# Side-chain changes in a minibinder against a bacterial polymer-forming cytoskeletal protein

The starting design was a 75-residue minibinder modelled against a bacterial polymer-forming cytoskeletal protein. All structures and binding outcomes described here were computational estimates, and none was measured.

Target sequence: MKKTKDEINAFLGKDTEFEGKFSFTGAVRVDGKISGEIFSNGTLIVGESAAIKAQIHVADIIISGEVHGDILAEKKIEITVPGKLFGNIKTPKLVLEEGVIFEGNCKMKNLKQETEKDTALSPKKTEGLSVLK

Starting binder sequence: NEEEEELEEVIIEFGGMSFIFRLKSALQRKEFPDGRILFRAKGRVYFLYRDKNGIPQLNSFPSEEEFEEFEKKLQ

Modelled complex:
Amino acid sequence: MKKTKDEINAFLGKDTEFEGKFSFTGAVRVDGKISGEIFSNGTLIVGESAAIKAQIHVADIIISGEVHGDILAEKKIEITVPGKLFGNIKTPKLVLEEGVIFEGNCKMKNLKQETEKDTALSPKKTEGLSVLK
Amino acid sequence: NEEEEELEEVIIEFGGMSFIFRLKSALQRKEFPDGRILFRAKGRVYFLYRDKNGIPQLNSFPSEEEFEEFEKKLQ
Repeated sequence: MKKTKDEINAFLGKDTEFEGKFSFTGAVRVDGKISGEIFSNGTLIVGESAAIKAQIHVADIIISGEVHGDILAEKKIEITVPGKLFGNIKTPKLVLEEGVIFEGNCKMKNLKQETEKDTALSPKKTEGLSVLK
Repeated sequence: NEEEEELEEVIIEFGGMSFIFRLKSALQRKEFPDGRILFRAKGRVYFLYRDKNGIPQLNSFPSEEEFEEFEKKLQ
């Protein structure tokens, strides 16, 4: 599922294939195949038909397709059905929807810009989520 | 929620890392005395722990068998 279909700065369409080093800013949606390396300070959206085999360094990534490789996401990795991720990842925030496949290891990003200090974590019990209770 | 499906978010803060699992079914959860946390959903196993350097980590396994093999290596 995509966030919004009108918010994409660029996209790689279904049935296309790209090999190489891909860099961008803003939000980019991929629906085709990419192998190699992906770098951005923005958001990568991996559509349901996409197949990515790459080392990925972005701020945010939303995976609804298939990704093989290692991902460093400065802010968030989110995997939504029917997404599949095979590889190791680093991020301060990992969101998984029931039914996705994530096979690998997730580590806390080793460098939190500010201080991930042992600052006490605020209880996150807000809105309609009472799972913490 | 209600009418459609019970859509729940389980939010775990673990060493500065936020792990959020959105689910429609119940998540089986086990916490170990040393602070490690195990989750089970749809046959998959998710394991939250700290490595030797204290770095928070999460591993995902396609089955209990694979988790058990991993756990043996940690002990």

The binder sat against the target mainly through backbone hydrogen bonds from two strands. Its second strand, around S18 to R22, paired with target residues P92 to E98, while its sixth, around P56 to S60, paired with target G104 to M108. Binder F19, F21 and Y46 met target L96, and binder R22 and R44 formed salt bridges with target E78 and E103, respectively.

Each mutant was made from and compared with the current lead, initially this design. Changes always refer to binder residues.

## I55→V/L58→A/S60→N

I55→V/L58→A/S60→N was predicted to be deleterious. In the sixth strand, I55 had grazed target M108, while L58 and S60 had rested against target F102 and bonded to the target backbone. The mutant could not be placed reliably. Alanine may have left too little nonpolar surface, although the changes were not separated.

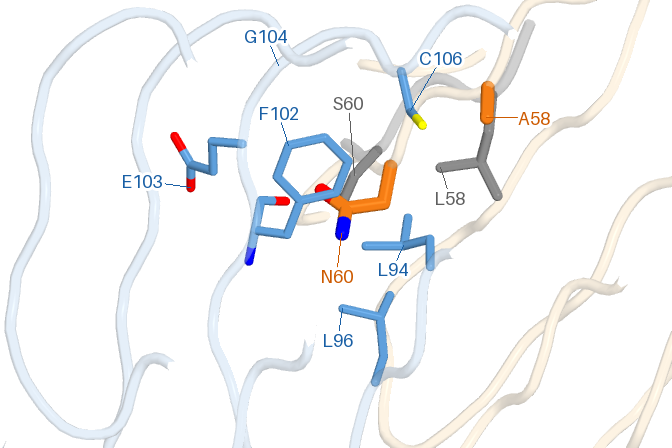
L58→A and S60→N near target F102, G104 and C106, with old side chains gray, new ones orange and target residues blue. Dashes in these pictures mark polar contacts in a single prediction; some don't hold up in repeat predictions, and the text doesn't count them.

## Q57→R/L58→F/S60→T

The prediction for Q57→R/L58→F/S60→T was deleterious, again without a dependable binding mode. Q57 had hydrogen-bonded to target N105 and lain against target K107. Arginine could have repelled that lysine, and the larger side chains at 58 and 60 could have crowded target F102.

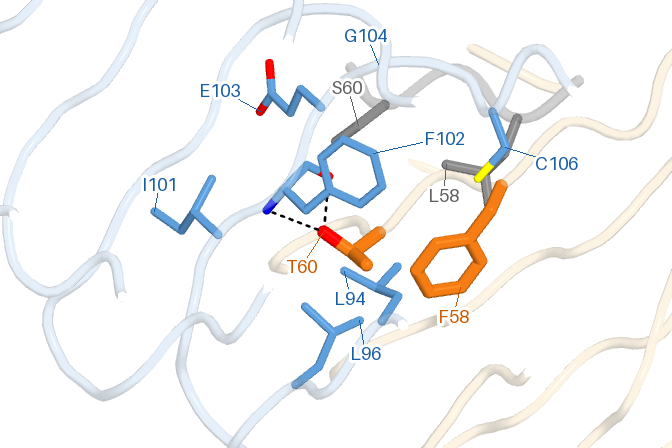
L58→F and S60→T near target L96, F102 and C106.

## I20→T/L23→Y/L58→V

I20→T/L23→Y/L58→V was predicted to be beneficial and became the current lead. As the binder moved, V58 exchanged leucine's contact with target F102 for target L94 and M108, keeping its backbone bond to target C106. In the second strand, T20 preserved the pairing and its contact with target V95 but left target K93, while Y23 still met target E98.

Threonine and valine both favor strands, which may have outweighed the loss of R44's bonds to target F102 and E103.

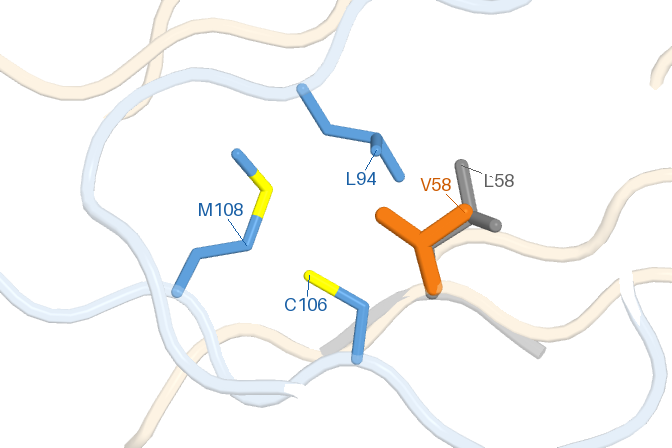
L58→V beside target L94, C106 and M108.

## T20→L/P56→D

With T20→L/P56→D, the predicted effect was deleterious. L20 reproduced threonine's contacts. D56 kept the backbone bond to target M108 but lost proline's packing against it, plausibly because a carboxylate is a poor partner for methionine.

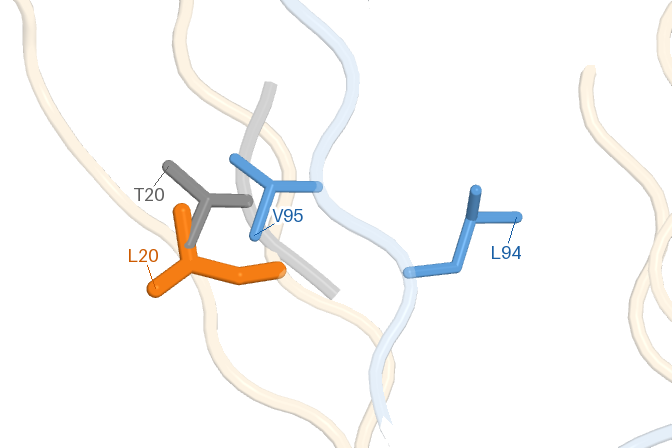
T20→L beside target L94 and V95.

## S25→D/P56→V/Q57→E

S25→D/P56→V/Q57→E was predicted to be beneficial, and all three changes were carried forward. The binder adjusted its position, and E57 added a salt bridge to target K107 while retaining the hydrogen bond to target N105. V56 preserved proline's contacts with target M108, and I55 reached target K107. In the loop, D25 gave up serine's hydrogen bonds to target E98, so the gain more likely arose in the sixth strand.

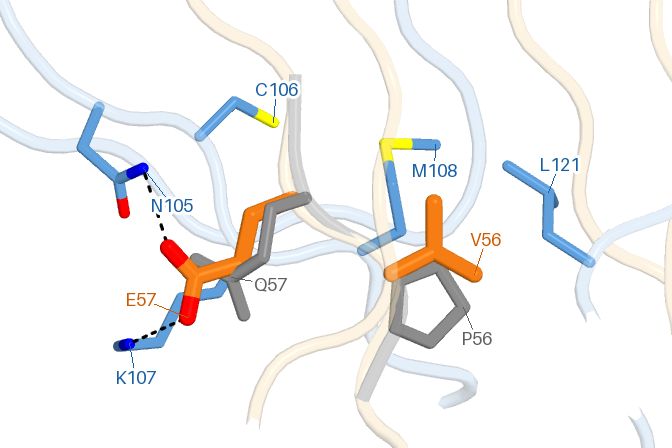
Q57→E and P56→V near target N105, K107 and M108.

## F14→I/Y49→W/R50→H

The combination F14→I/Y49→W/R50→H was predicted to be deleterious. The first strand lost F14's contact with target M108, and the fifth lost R50's contacts with target D118 and T119. W49, like tyrosine, only brushed target N105. The shorter side chains at 14 and 50 may have lacked the necessary reach.

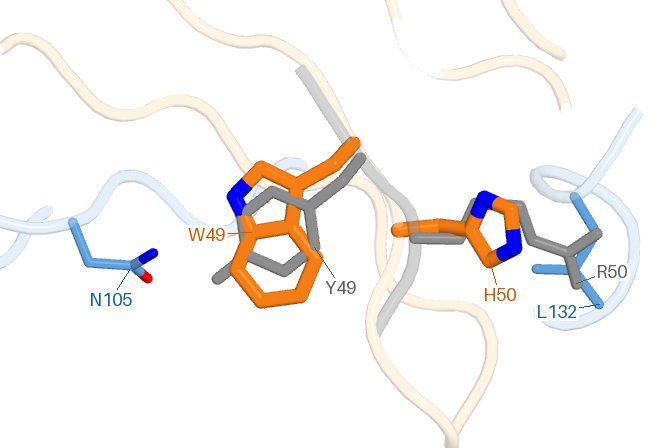
R50→H and Y49→W with target N105 and L132.

## Q28→D/E66→A

Q28→D/E66→A was predicted to be neutral and was not retained. The binder moved somewhat, but neither loop position 28 nor helix position 66 engaged the target consistently before or after.

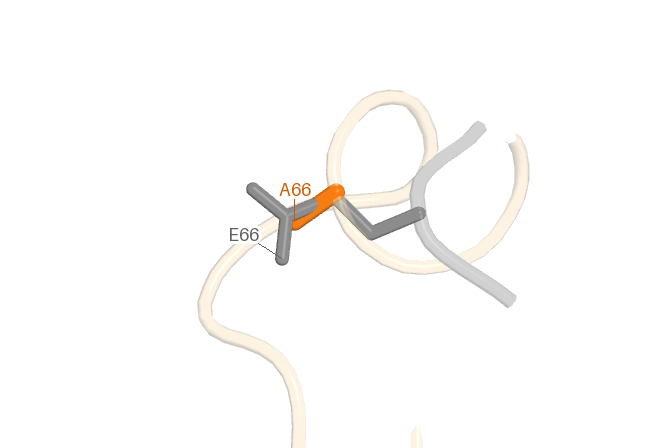
E66→A, with no target residue near enough to be drawn.

## Y23→L/R29→Q/D34→Y

For Y23→L/R29→Q/D34→Y, the prediction was strongly deleterious, and no trustworthy complex emerged. Y23 had contacted target E98 and loop residue R29 had met target E127, whereas D34 had no regular partner. Removing a positive charge beside that glutamate may have contributed. Leucine at 23 had been compatible with the starting complex, making it a less likely sole cause.

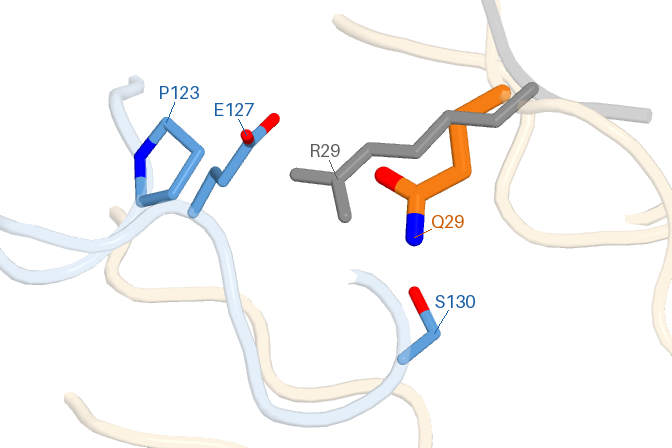
R29→Q near target P123, E127 and S130.

## R22→K/E31→W/R50→L

R22→K/E31→W/R50→L was predicted to be strongly deleterious. K22 maintained the strand pairing and the salt bridge to target E78. W31 removed an acid from beside target E127 but found no partner, and L50 lost arginine's contacts with target D118 and T119. These differences did not readily explain so large a decline.

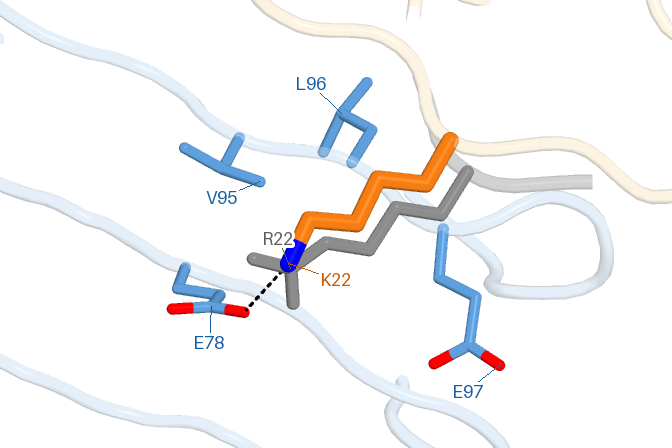
R22→K near target E78, V95 and L96.

## S18→N/V56→I/E57→Q

Although chemically modest, S18→N/V56→I/E57→Q was predicted to be strongly deleterious. The binder relocated: N18 bonded to target S23 rather than P92 and L94, and I56 paired with target N9 and F11 rather than M108. Q57 only skimmed target F11. Losing the salt bridge to target K107 may have mattered, but glutamine had supported the original site in the starting design.

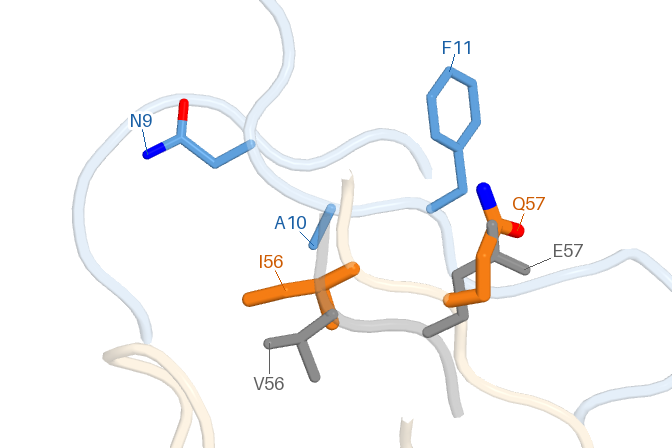
V56→I and E57→Q with target N9, A10 and F11.

## M17→L/R50→K

A deleterious effect was predicted for M17→L/R50→K. M17, in the second strand, had spanned target P92, M108, K109 and N110, and leucine no longer reached the last of these. K50 lost contact with target D118 and T119 despite retaining its charge, suggesting that arginine's length or shape mattered.

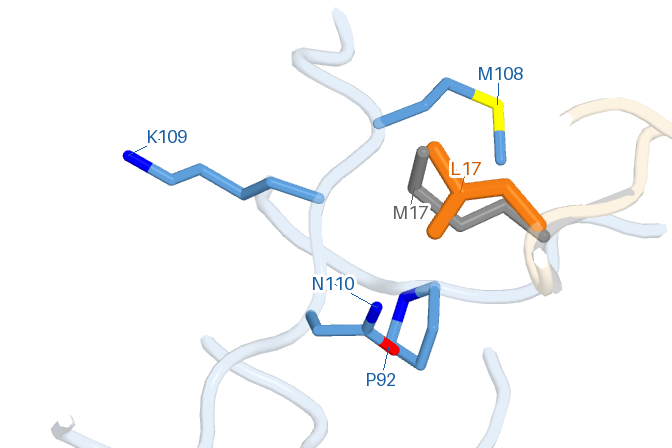
M17→L beside target P92, M108, K109 and N110.

## T20→I/K42→D/V56→P

T20→I/K42→D/V56→P was predicted to be deleterious. The reversions at 20 and 56 preserved those positions' contacts, although I55 lost target K107. In the loop, D42 placed a negative charge beside target E98, where lysine had lain, making repulsion a likely contributor.

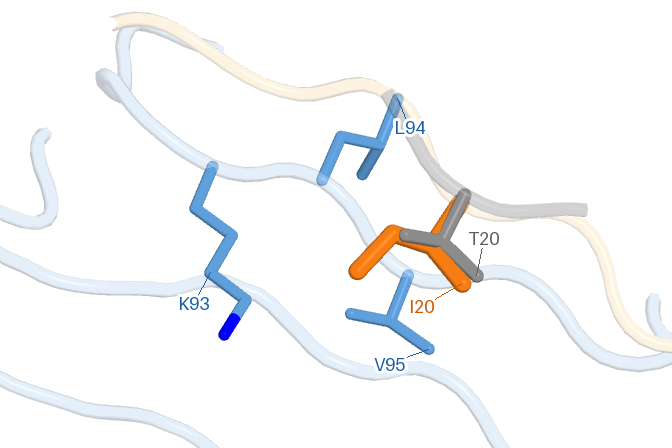
T20→I beside target K93, L94 and V95.

## S18→E/G35→Q

The pair S18→E/G35→Q was predicted to be strongly deleterious. E18 retained the backbone bonds to target P92 and L94 and added contact with target K93, while M17 lost target N110. Position 35, in the fourth strand, remained without a partner. The contacts left the size of the decline unexplained, though replacing glycine may have strained the binder's fold.

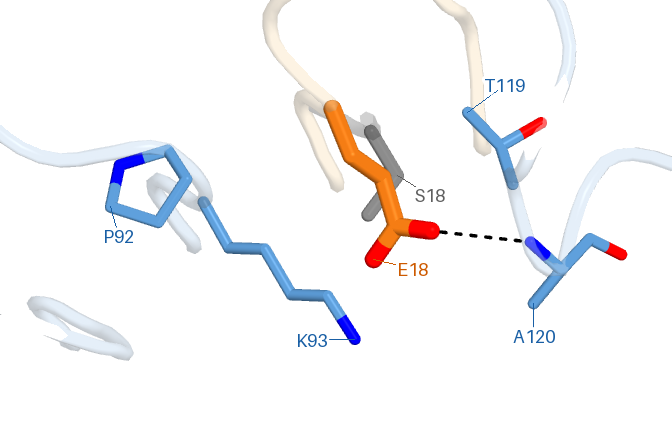
S18→E near target P92, K93 and T119.

## I12→W/E31→V

I12→W/E31→V was predicted to be beneficial and became the current lead. In the first strand, W12 lay against target E127, which isoleucine had only grazed. In the third, V31 removed a negative charge near that same glutamate and lightly touched target G128. Broader packing and reduced repulsion could both have helped. Binder R44 and S60 also regained hydrogen bonds to the backbone of target F102, while N59 lost one to target G104.

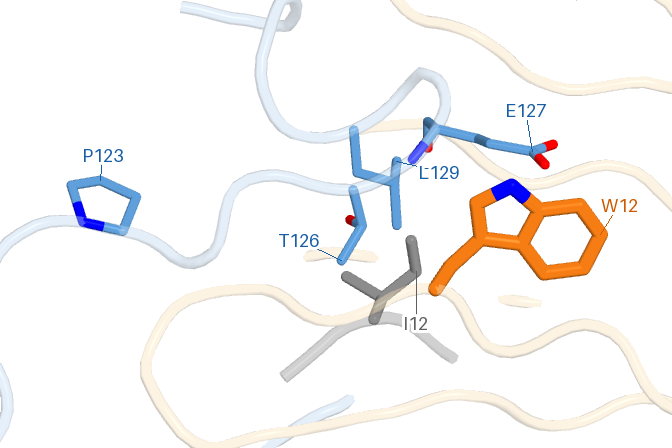
I12→W near target P123, T126, E127 and L129.

## E13→N/Y49→M/D51→W

The predicted outcome of E13→N/Y49→M/D51→W was strongly deleterious. E13 had rested against target K124, Y49 had brushed target L132, and D51 had formed a salt bridge with target K107. None of the replacements held a partner, and E57 lost its hydrogen bond to target N105. Removing acids that faced target lysines probably reduced charge complementarity.

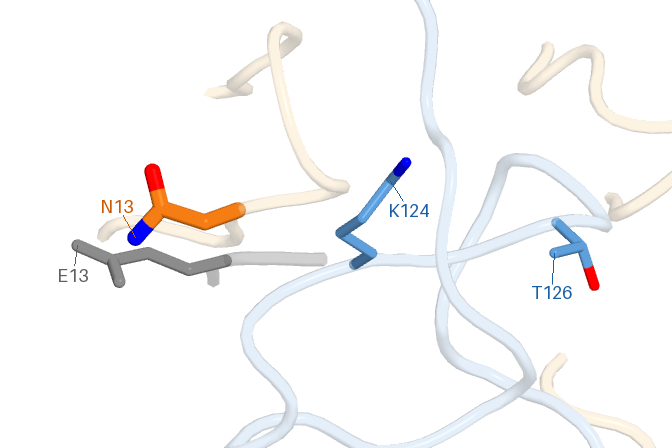
E13→N near target K124 and T126.

## M17→F/F21→H/R50→E

M17→F/F21→H/R50→E was predicted to be strongly deleterious and left the binder's placement uncertain. A rigid ring may have fitted poorly where flexible M17 had lain between target P92 and N110. Histidine offered a more polar surface than F21 had presented to target L96, and glutamate reversed the charge of R50, which in this lead contacted target L132.

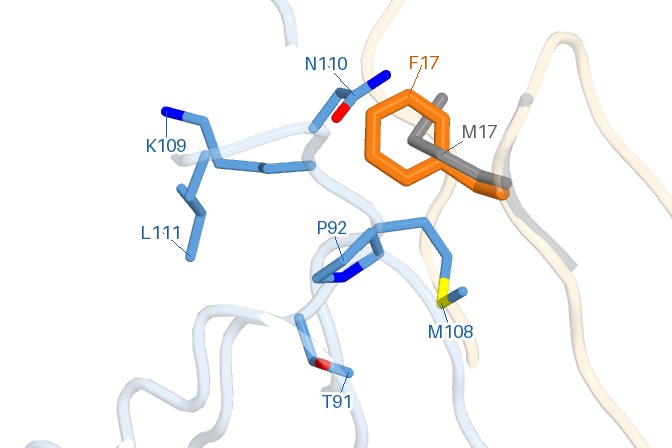
M17→F near target P92, M108, K109 and N110.

## G16→M/Y49→D

G16→M/Y49→D was predicted to be strongly deleterious, with no credible bound arrangement. Loop residue G16 had made no lasting target contact and Y49 only a slight one with target L132, so direct contacts explained little. Glycine may have permitted the turn into the second strand, or tyrosine may have supported the fold.

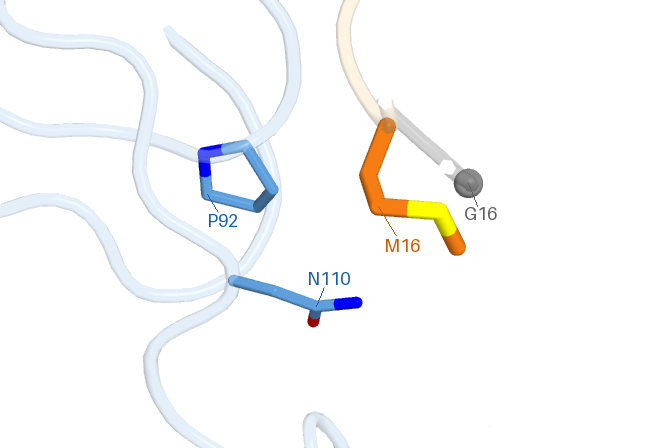
G16→M near target P92 and N110.

## The final design

The best design combined I12→W/I20→T/L23→Y/S25→D/E31→V/P56→V/Q57→E/L58→V. It had a confidently modelled interface and was predicted to bind far better than the start.

Final binder sequence: NEEEEELEEVIWEFGGMSFTFRYKDALQRKVFPDGRILFRAKGRVYFLYRDKNGIVEVNSFPSEEEFEEFEKKLQ

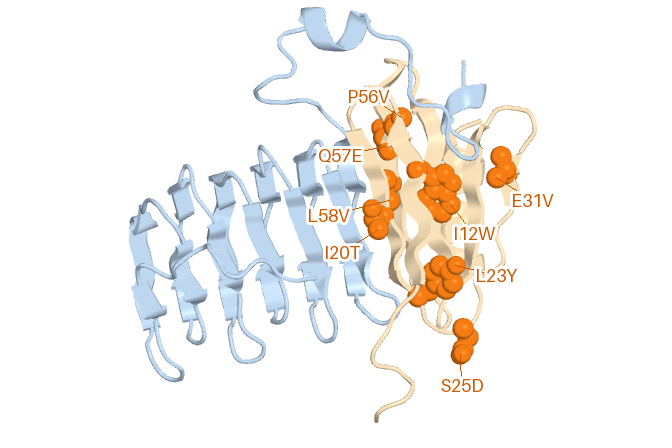
The final complex, with the target pale blue, the binder pale orange and side chains differing from the start as orange spheres.

## What the predictions favored

The predictions favored a binder that paired its backbone with both target segments, P92 to E98 and G104 to M108. Hydrophobic side chains covered target L94, L96 and M108: flexible methionine at binder position 17, phenylalanines at 14, 19 and 21, and compact valines at 56 and 58. Small polar residues occupied 18, 20 and 60, and tryptophan at 12 met target E127.

Around this core, the favored charges complemented the target. Binder E57 and D51 faced target K107 and binder E13 faced target K124, while binder R22, R29 and R44 paired with target E78, E127 and E103, respectively.

The predictions argued against acids at binder positions 31 and 42, near target glutamates, and against aspartate at 56 or alanine and phenylalanine at 58. Every mutant that replaced S18, M17, R50 or the glycines at 16 and 35 also fared worse. Because changes were always made in groups, these preferences remained inferences rather than isolated effects.